# Reading the interface between a minibinder and a Streptomyces Wbl protein

The starting design is a 65-residue minibinder that lays its third helix against the target, a 4Fe-4S Wbl-type domain-containing protein from Streptomyces.

Target sequence: MHRMTSIQARRMRRPVLQADIDAGARCARPGFDPDFFFRADGEPPATWQAQRAAAVRFCHGCPVRAACEELALRDGDGNPRVDDLVRGGRSGHELVALRGVQAERLAAAISADVASDTEWKALTGIAVELGDEARRTPTRSGGMPHQSVLQRQQNERIAELAAKLAVVRSARRARTGWEVVA

Starting design: MEEILRELDRIQERIDEGFYDPQELLRMLEDIVRRIGEARDLPRASAFNLRFRAHRFIRELQRAV

Backbone model:
């Protein structure tokens, strides 16, 4: 697997970053303990310093480290008062510092993630409705309409849903091609 | 996993509403962290996401205490 660059990670929407992490992260292996990246309660400072260094080194070997770092920055991981975690090869204090330097870019990236998620949910909802309508046996409400009338009503509902889907797809295409995901 | 996600969403809602006891939520989060660690068949990327999310709540609530 090729190593992802920071520039590549910054351009990606959250689900794409997450999929790459799921597929290639060094720590995404069965049985890996997520507590590895956190200071235990009461852990002596020297023990934590060694553990933190080990976790940072572990992440440096990860082909999707840049994706993890980008999500850590977008998620707001790290605390200025407490150094108690590693994510994406960065200590919590490093993440706070990087987030401060990149605040404007990250605000835009978070906003774009929200918009993309909203659009994806709209597309998925329409697709589900289309599938449900295509499988629906035409209903007979209040009467016994002729079979051809029922078929026309179903076709009209499908056409309406398809038109809604086209509107959402058109709005998506009006943005740059960088937001097209699988 | 969906149960843990719902619990974390509820914690967020209580914090947003200002209608919470920080110590109660911290105890719930300690239990959530333990359950994440014990869930051997939970996909590891999901376990990571849940663990970091729970940690962000813990740090936010510890400031309130």
């Amino acid at each position: 697997m090729h190593r992802m660059t920071s520039i590549q990670a910054r351009r990606m929407r959250r689900p794409v970053l997450q999929a790459d992490i799921d597929a290639g992260a060094r720590c995404a292996r069965p049985g890996f303990d997520p507590d590895f990246f956190f200071r235990a309660d009461g852990e002596p400072p020297a023990t934590w310093q060694a553990q933190r260094a080990a976790a940072v080194r572990f992440c440096h070997g990860c082909p999707v480290r840049a994706a993890c770092e980008e999500l850590a920055l977008r998620d707001g991981d790290g605390n200025p008062r407490v150094d108690d975690l590693v994510r994406g090869g960065r200590s919590g204090h490093e993440l706070v510092a990087l987030r401060g330097v990149q605040a404007e870019r990250l605000a835009a990236a978070i906003s774009a993630d929200v918009a993309s998620d909203t659009e994806w949910k709209a597309l998925t909802g329409i697709a589900v409705e289309l599938g449900d309508e295509a499988r629906r046996t035409p209903t007979r409400s209040g009467g016994m309409p002729h079979q051809s009338v029922l078929q026309r009503q179903q076709n009209e509902r499908i056409a309406e849903l398809a038109a809604k889907l086209a509107v959402v797809r058109s709005a998506r295409r009006a943005r740059t091609g960088w937001e097209v995901v699988a | 996993m969906e149960e843990i996600l719902r619990e974390l969403d509820r914690i967020q809602e209580r914090i947003d509403e200002g209608f919470y006891d920080p110590q109660e939520l911290l105890r719930m989060l300690e239990d959530i962290v333990r359950r994440i660690g014990e869930a051997r068949d939970l996909p590891r990327a999901s376990a990571f996401n849940l663990r970091f999310r729970a940690h962000r709540f813990i740090r936010e609530l510890q400031r309130a205490v």

Binder Phe48 and Phe52 meet a hydrophobic patch around target Phe37 and Phe38, while binder Arg51, Arg56 and Arg59 pair with target aspartates. All structures and outcomes come from comparing computer predictions, not from measurement.

Each trial modifies the reference, the best design so far. Replacements lie in binder helix 3 unless noted.

## F52Y+R56F

Problem: What follows from adding a hydroxyl and making an arginine aromatic?

Solution: F52Y+R56F greatly underperforms in silico. Binder Tyr52 gains a hydrogen bond to the target's Val86 backbone, but Phe56 forfeits salt bridges to target Asp75 and Asp77. Either replacement could be responsible.

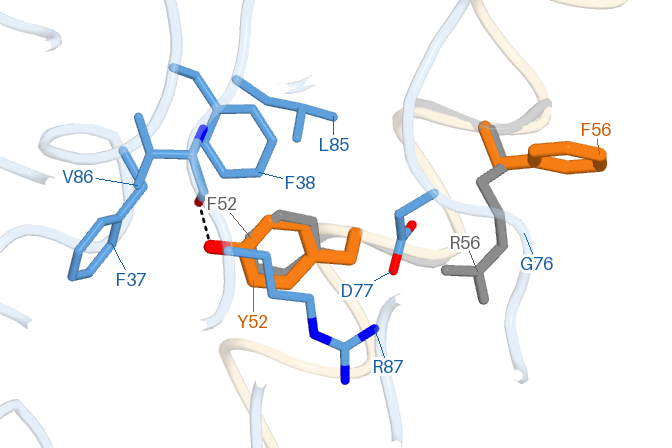
F52Y+R56F near target Asp77 and Val86, with old side chains gray, new ones orange and target residues blue. Each close-up shows one of several predicted models, with close polar atoms joined by dashes; the discussion ignores those that don't recur across predictions.

## H55V+R59H

Problem: How do smaller side chains fare opposite target Asp84?

Solution: H55V+R59H is predicted to impair binding severely. Binder Val55 still touches target Phe38 but cannot hydrogen-bond to Asp84, and binder His59 reduces a salt bridge to a hydrogen bond. The carboxylate may be left poorly partnered.

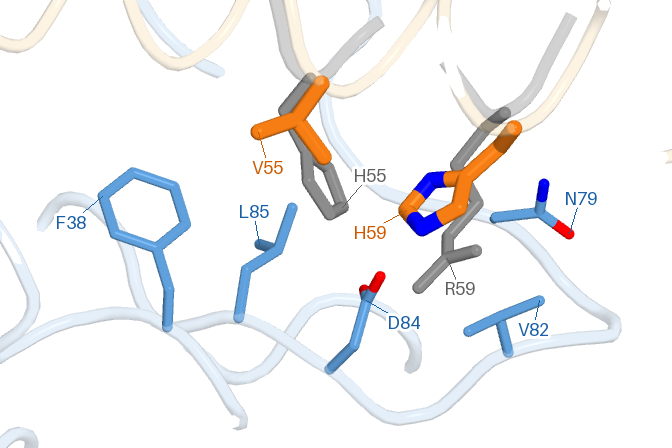
H55V+R59H beside target Phe38 and Asp84.

## N49S+H55W

Problem: What if one side chain shrinks while another grows?

Solution: N49S+H55W is computed to be highly unfavorable. Binder Ser49 keeps a hydrogen bond to target Gln18 and adds one to Arg87. Binder Trp55 stays against target Phe38 but loses the Asp84 bond, plausibly the costlier change.

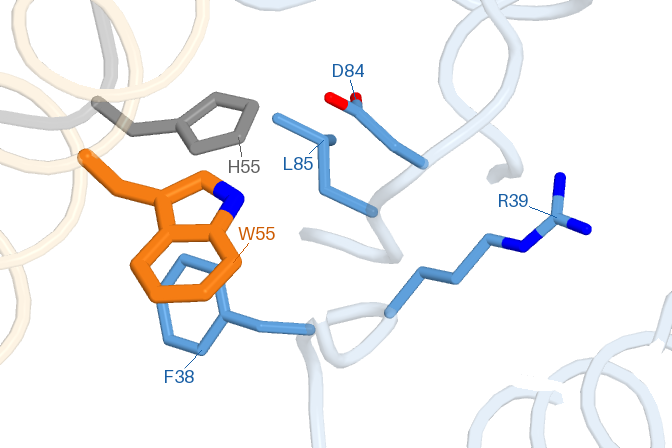
H55W with target Phe38 and Asp84.

## F48Y+H55W

Problem: How does the interface respond to larger aromatics?

Solution: F48Y+H55W underperforms badly in silico. The binder cannot be placed reliably, so its new contacts are unknown. The original rings lie against target phenylalanines, where extra bulk may be hard to accommodate.

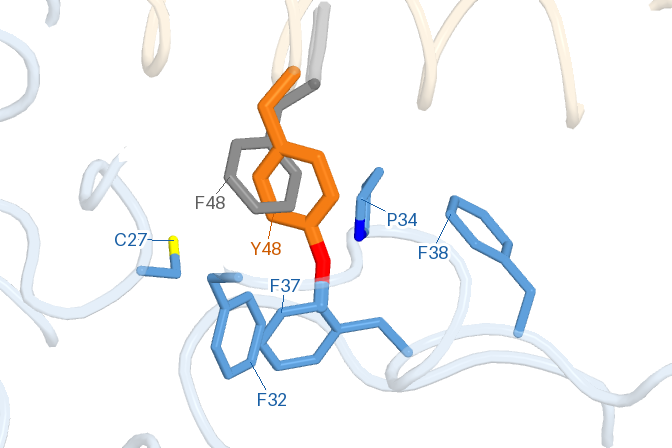
F48Y among target Cys27, Phe32, Pro34 and Phe37.

## R51L+R63W

Problem: What happens when these arginines become hydrophobic?

Solution: R51L+R63W is predicted to impair binding greatly. Binder Trp63 removes a like-charge pairing with target Arg81. Binder Leu51 retains contact with target Pro34 and Phe38 but surrenders the Asp35 salt bridge, which may outweigh that relief.

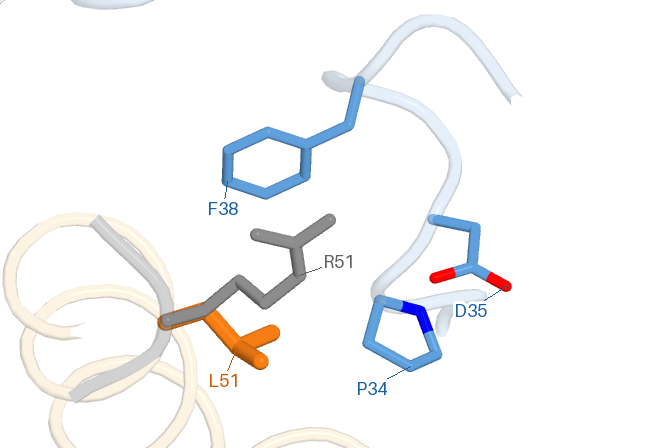
R51L next to target Pro34, Asp35 and Phe38.

## V33R+R56H

Problem: What comes of adding an arginine to helix 2 and removing one from helix 3?

Solution: V33R+R56H is computed to be strongly unfavorable, with no dependable placement. In the reference, binder Val33 only grazes target Asp35, while binder Arg56 bridges target Asp75 and Asp77. Added bulk or lost charge pairing could be the cause.

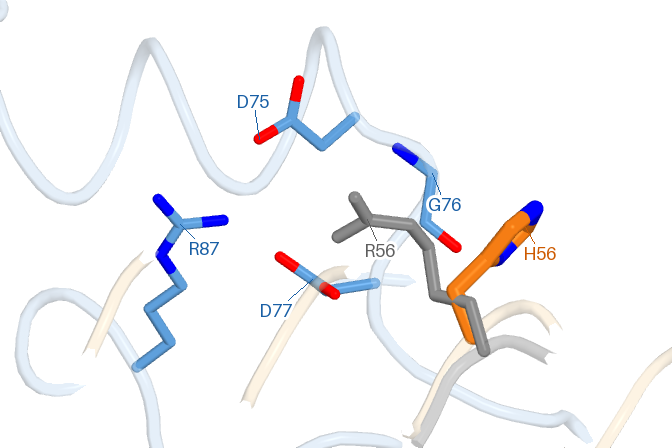
R56H near target Asp75, Asp77 and Arg87.

## R56V+R63P

Problem: How do valine and proline compare with arginine here?

Solution: R56V+R63P underperforms by a wide margin in silico. Binder Val56 loses the salt bridges and merely brushes target Asp77, while binder Pro63 leaves target Arg81. Proline, lacking a backbone hydrogen-bond donor, may also fray the helix end.

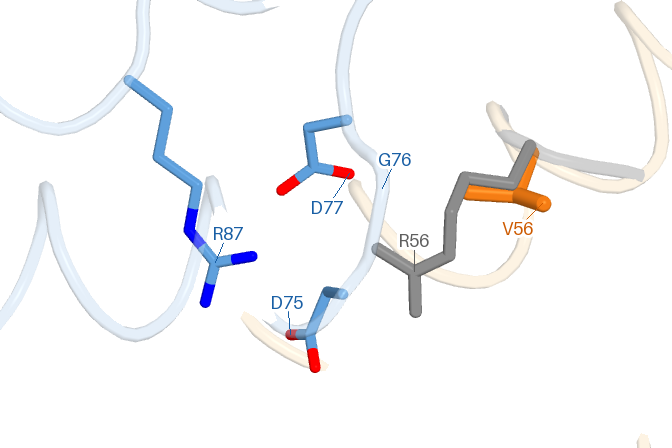
R56V beside target Asp75 and Asp77.

## F48A+R51M

Problem: What results from removing a ring and a charge?

Solution: For F48A+R51M, the computed effect is very unfavorable. Binder Ala48 nearly vacates the patch formed by target Cys27, Phe32, Pro34 and Phe37. Binder Met51 preserves nonpolar contacts but cannot pair with target Asp35. Both losses probably matter.

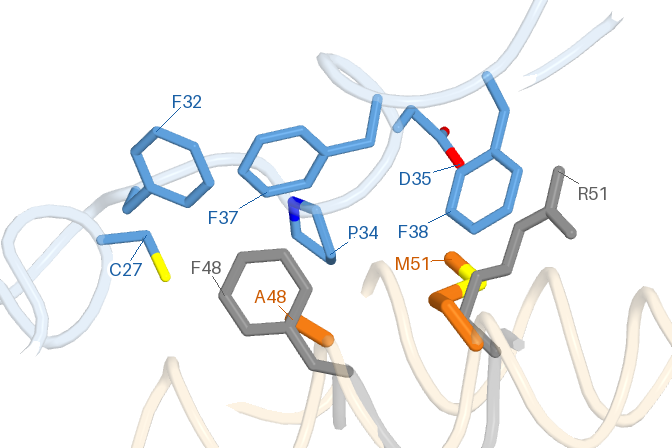
F48A+R51M with target Phe32, Pro34, Asp35 and Phe37.

## R44D+F48Y

Problem: What do a charge reversal and an added hydroxyl do?

Solution: R44D+F48Y is predicted to impair binding sharply, and no trustworthy arrangement emerges. Binder Arg44 originally lies along target Ala28 to Phe32 and hydrogen-bonds to the latter's backbone. Aspartate probably cannot substitute, though the tyrosine may also contribute.

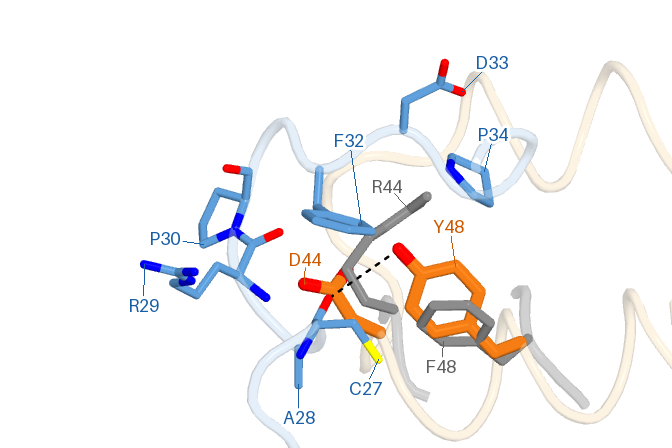
R44D+F48Y by target Ala28, Arg29, Pro30 and Phe32.

## F48L+R59T

Problem: How do compact, branched side chains fare at these sites?

Solution: F48L+R59T outperforms the starting design in silico and becomes the reference. Binder Leu48 keeps only target Phe37 from the ring's former neighbors. Binder Thr59 trades the salt bridge with target Asp84 for a hydrogen bond and meets target Asn79 and Val82. New contacts also appear near the helix's start, suggesting that the pair lets it settle more snugly.

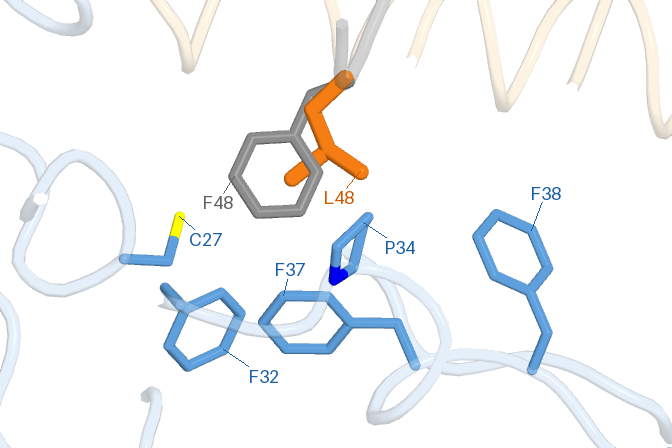
F48L among target Phe32, Pro34 and Phe37.

## F52R+R56D

Problem: What happens when one site gains a charge and another reverses its own?

Solution: F52R+R56D heavily underperforms the new reference in silico, leaving its placement uncertain. Binder Phe52 had nestled against target Phe37, Phe38 and Leu85, likely poor surroundings for a charge. Binder Asp56 might also repel target Asp75 and Asp77.

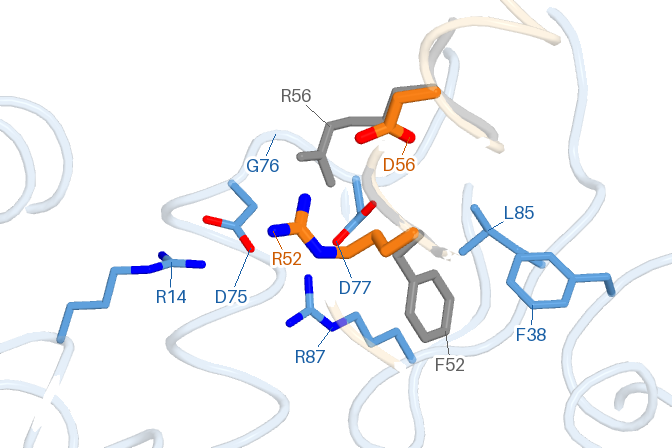
F52R+R56D laid onto the reference's pose, near target Phe38, Asp75 and Asp77.

## H55K+Q62W

Problem: What do a lysine facing target Asp84 and a peripheral tryptophan bring?

Solution: H55K+Q62W is computed to be unfavorable. Binder Lys55 keeps touching target Phe38 and forms a salt bridge with Asp84, while binder Trp62 loses a glancing contact with target Asp41. These contacts do not readily explain the decline.

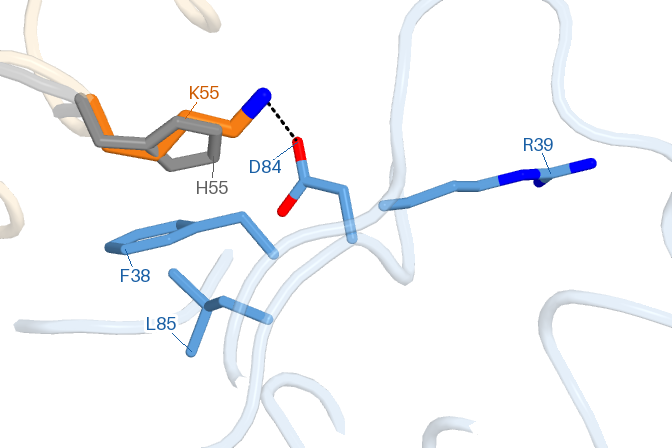
H55K beside target Phe38 and Asp84.

## R56Q+R63A

Problem: What is the effect of neutralizing these arginines with glutamine and alanine?

Solution: R56Q+R63A leaves predicted binding about unchanged and is not kept. Binder Gln56 exchanges the salt bridge to target Asp77 for hydrogen bonds to the Gly76 and Gly78 backbone, which may compensate. Binder Ala63 gives up both contact with target Arg81 and possible repulsion from it.

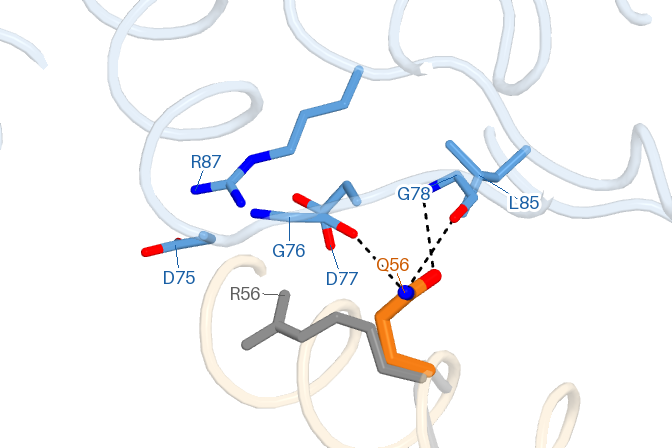
R56Q with target Gly76, Asp77 and Gly78.

## H55F+E60N

Problem: How do a nonpolar ring and a neutral amide perform?

Solution: H55F+E60N underperforms in silico, and the binder shifts. Its Phe55 reaches target Leu85 but cannot hydrogen-bond to Asp84. Binder Asn60 loses glutamate's hydrogen bond to target Asn79 and salt bridge to Arg81. The added packing apparently fails to repay these polar losses.

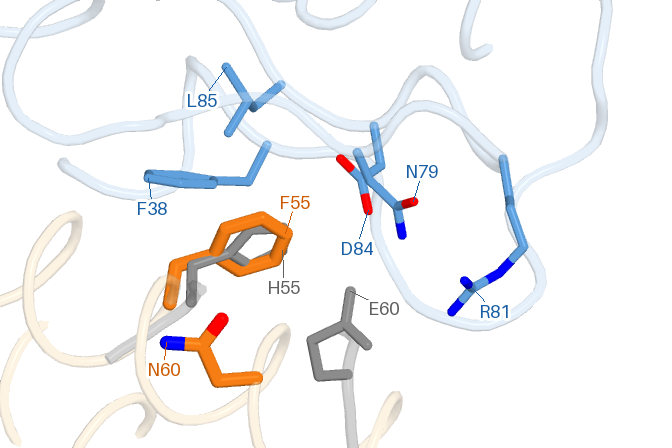
H55F+E60N near target Asn79, Arg81, Asp84 and Leu85.

## A45F+N49H

Problem: What follows from placing rings early in helix 3?

Solution: A45F+N49H is predicted to impair binding. Binder Phe45 adds contact with target Gln18, but binder His49 loses hydrogen bonds to target Gln18 and Arg87. Binder Ser46 also releases target Gln18, so the rings may disrupt a polar network.

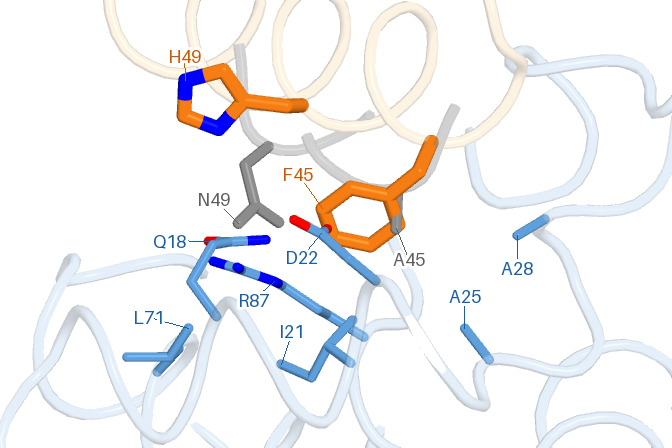
A45F+N49H by target Gln18, Asp22 and Arg87.

## A45P+S46V

Problem: How do proline and valine fare near the start of helix 3?

Solution: A45P+S46V is predicted to improve binding and is carried forward. Binder Pro45 keeps target Asp22 and swaps Ile21 for Ala28, while binder Val46 loses hydrogen bonds to target Gln18 and Asp22. The binder shifts, bringing its Arg44 against target Pro30 and Gly31. Proline often suits a helix's first turn and may encourage this seating, but neither replacement is tested alone.

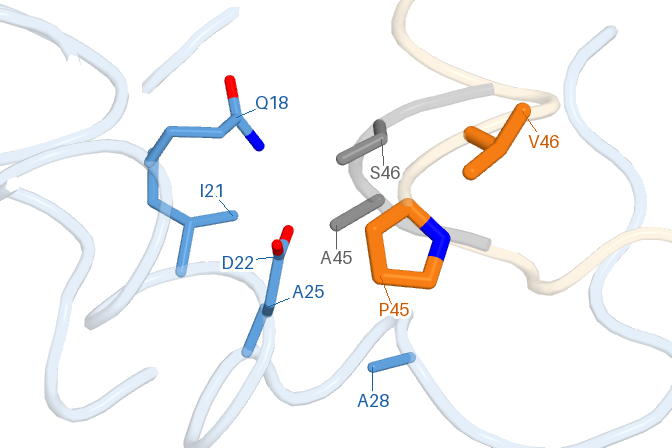
A45P+S46V near target Gln18, Asp22 and Ala28.

## A45P+S46V+F48L+R59T

The best design overall carries these four replacements: MEEILRELDRIQERIDEGFYDPQELLRMLEDIVRRIGEARDLPRPVALNLRFRAHRFITELQRAV

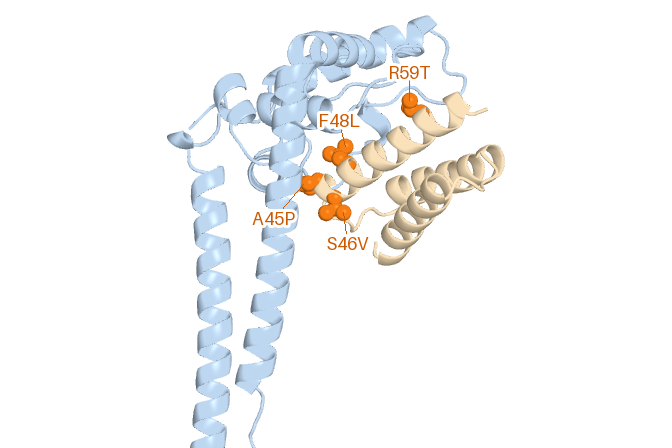
The final complex, with the target pale blue, the binder pale orange and side chains that differ from the start as orange spheres.

The predictions favor a helix with a hydrophobic center and polar flanks. Binder Leu48 ends up against target Cys27, Phe32, Pro34 and Phe37, and binder Phe52 against target Phe37, Phe38 and Val86. Around them, binder Arg44 follows the target loop at Phe32, binder Arg51 pairs with target Asp35, and binder His55 both touches target Phe38 and hydrogen-bonds to Asp84.

Binder position 56 appears to need a long hydrogen-bond donor, arginine or glutamine, for the target's acidic stretch around Asp77. Leucine at 48 with threonine at 59 is favored, as is proline at 45 with valine at 46.

Because replacements come in pairs, single-position preferences remain inferences. With that caution, the predictions favor keeping the binder's Arg44, Arg51, Phe52 and His55, and avoiding alanine or tyrosine at 48, hydrophobic or acidic residues at 56, and paired rings at 45 and 49.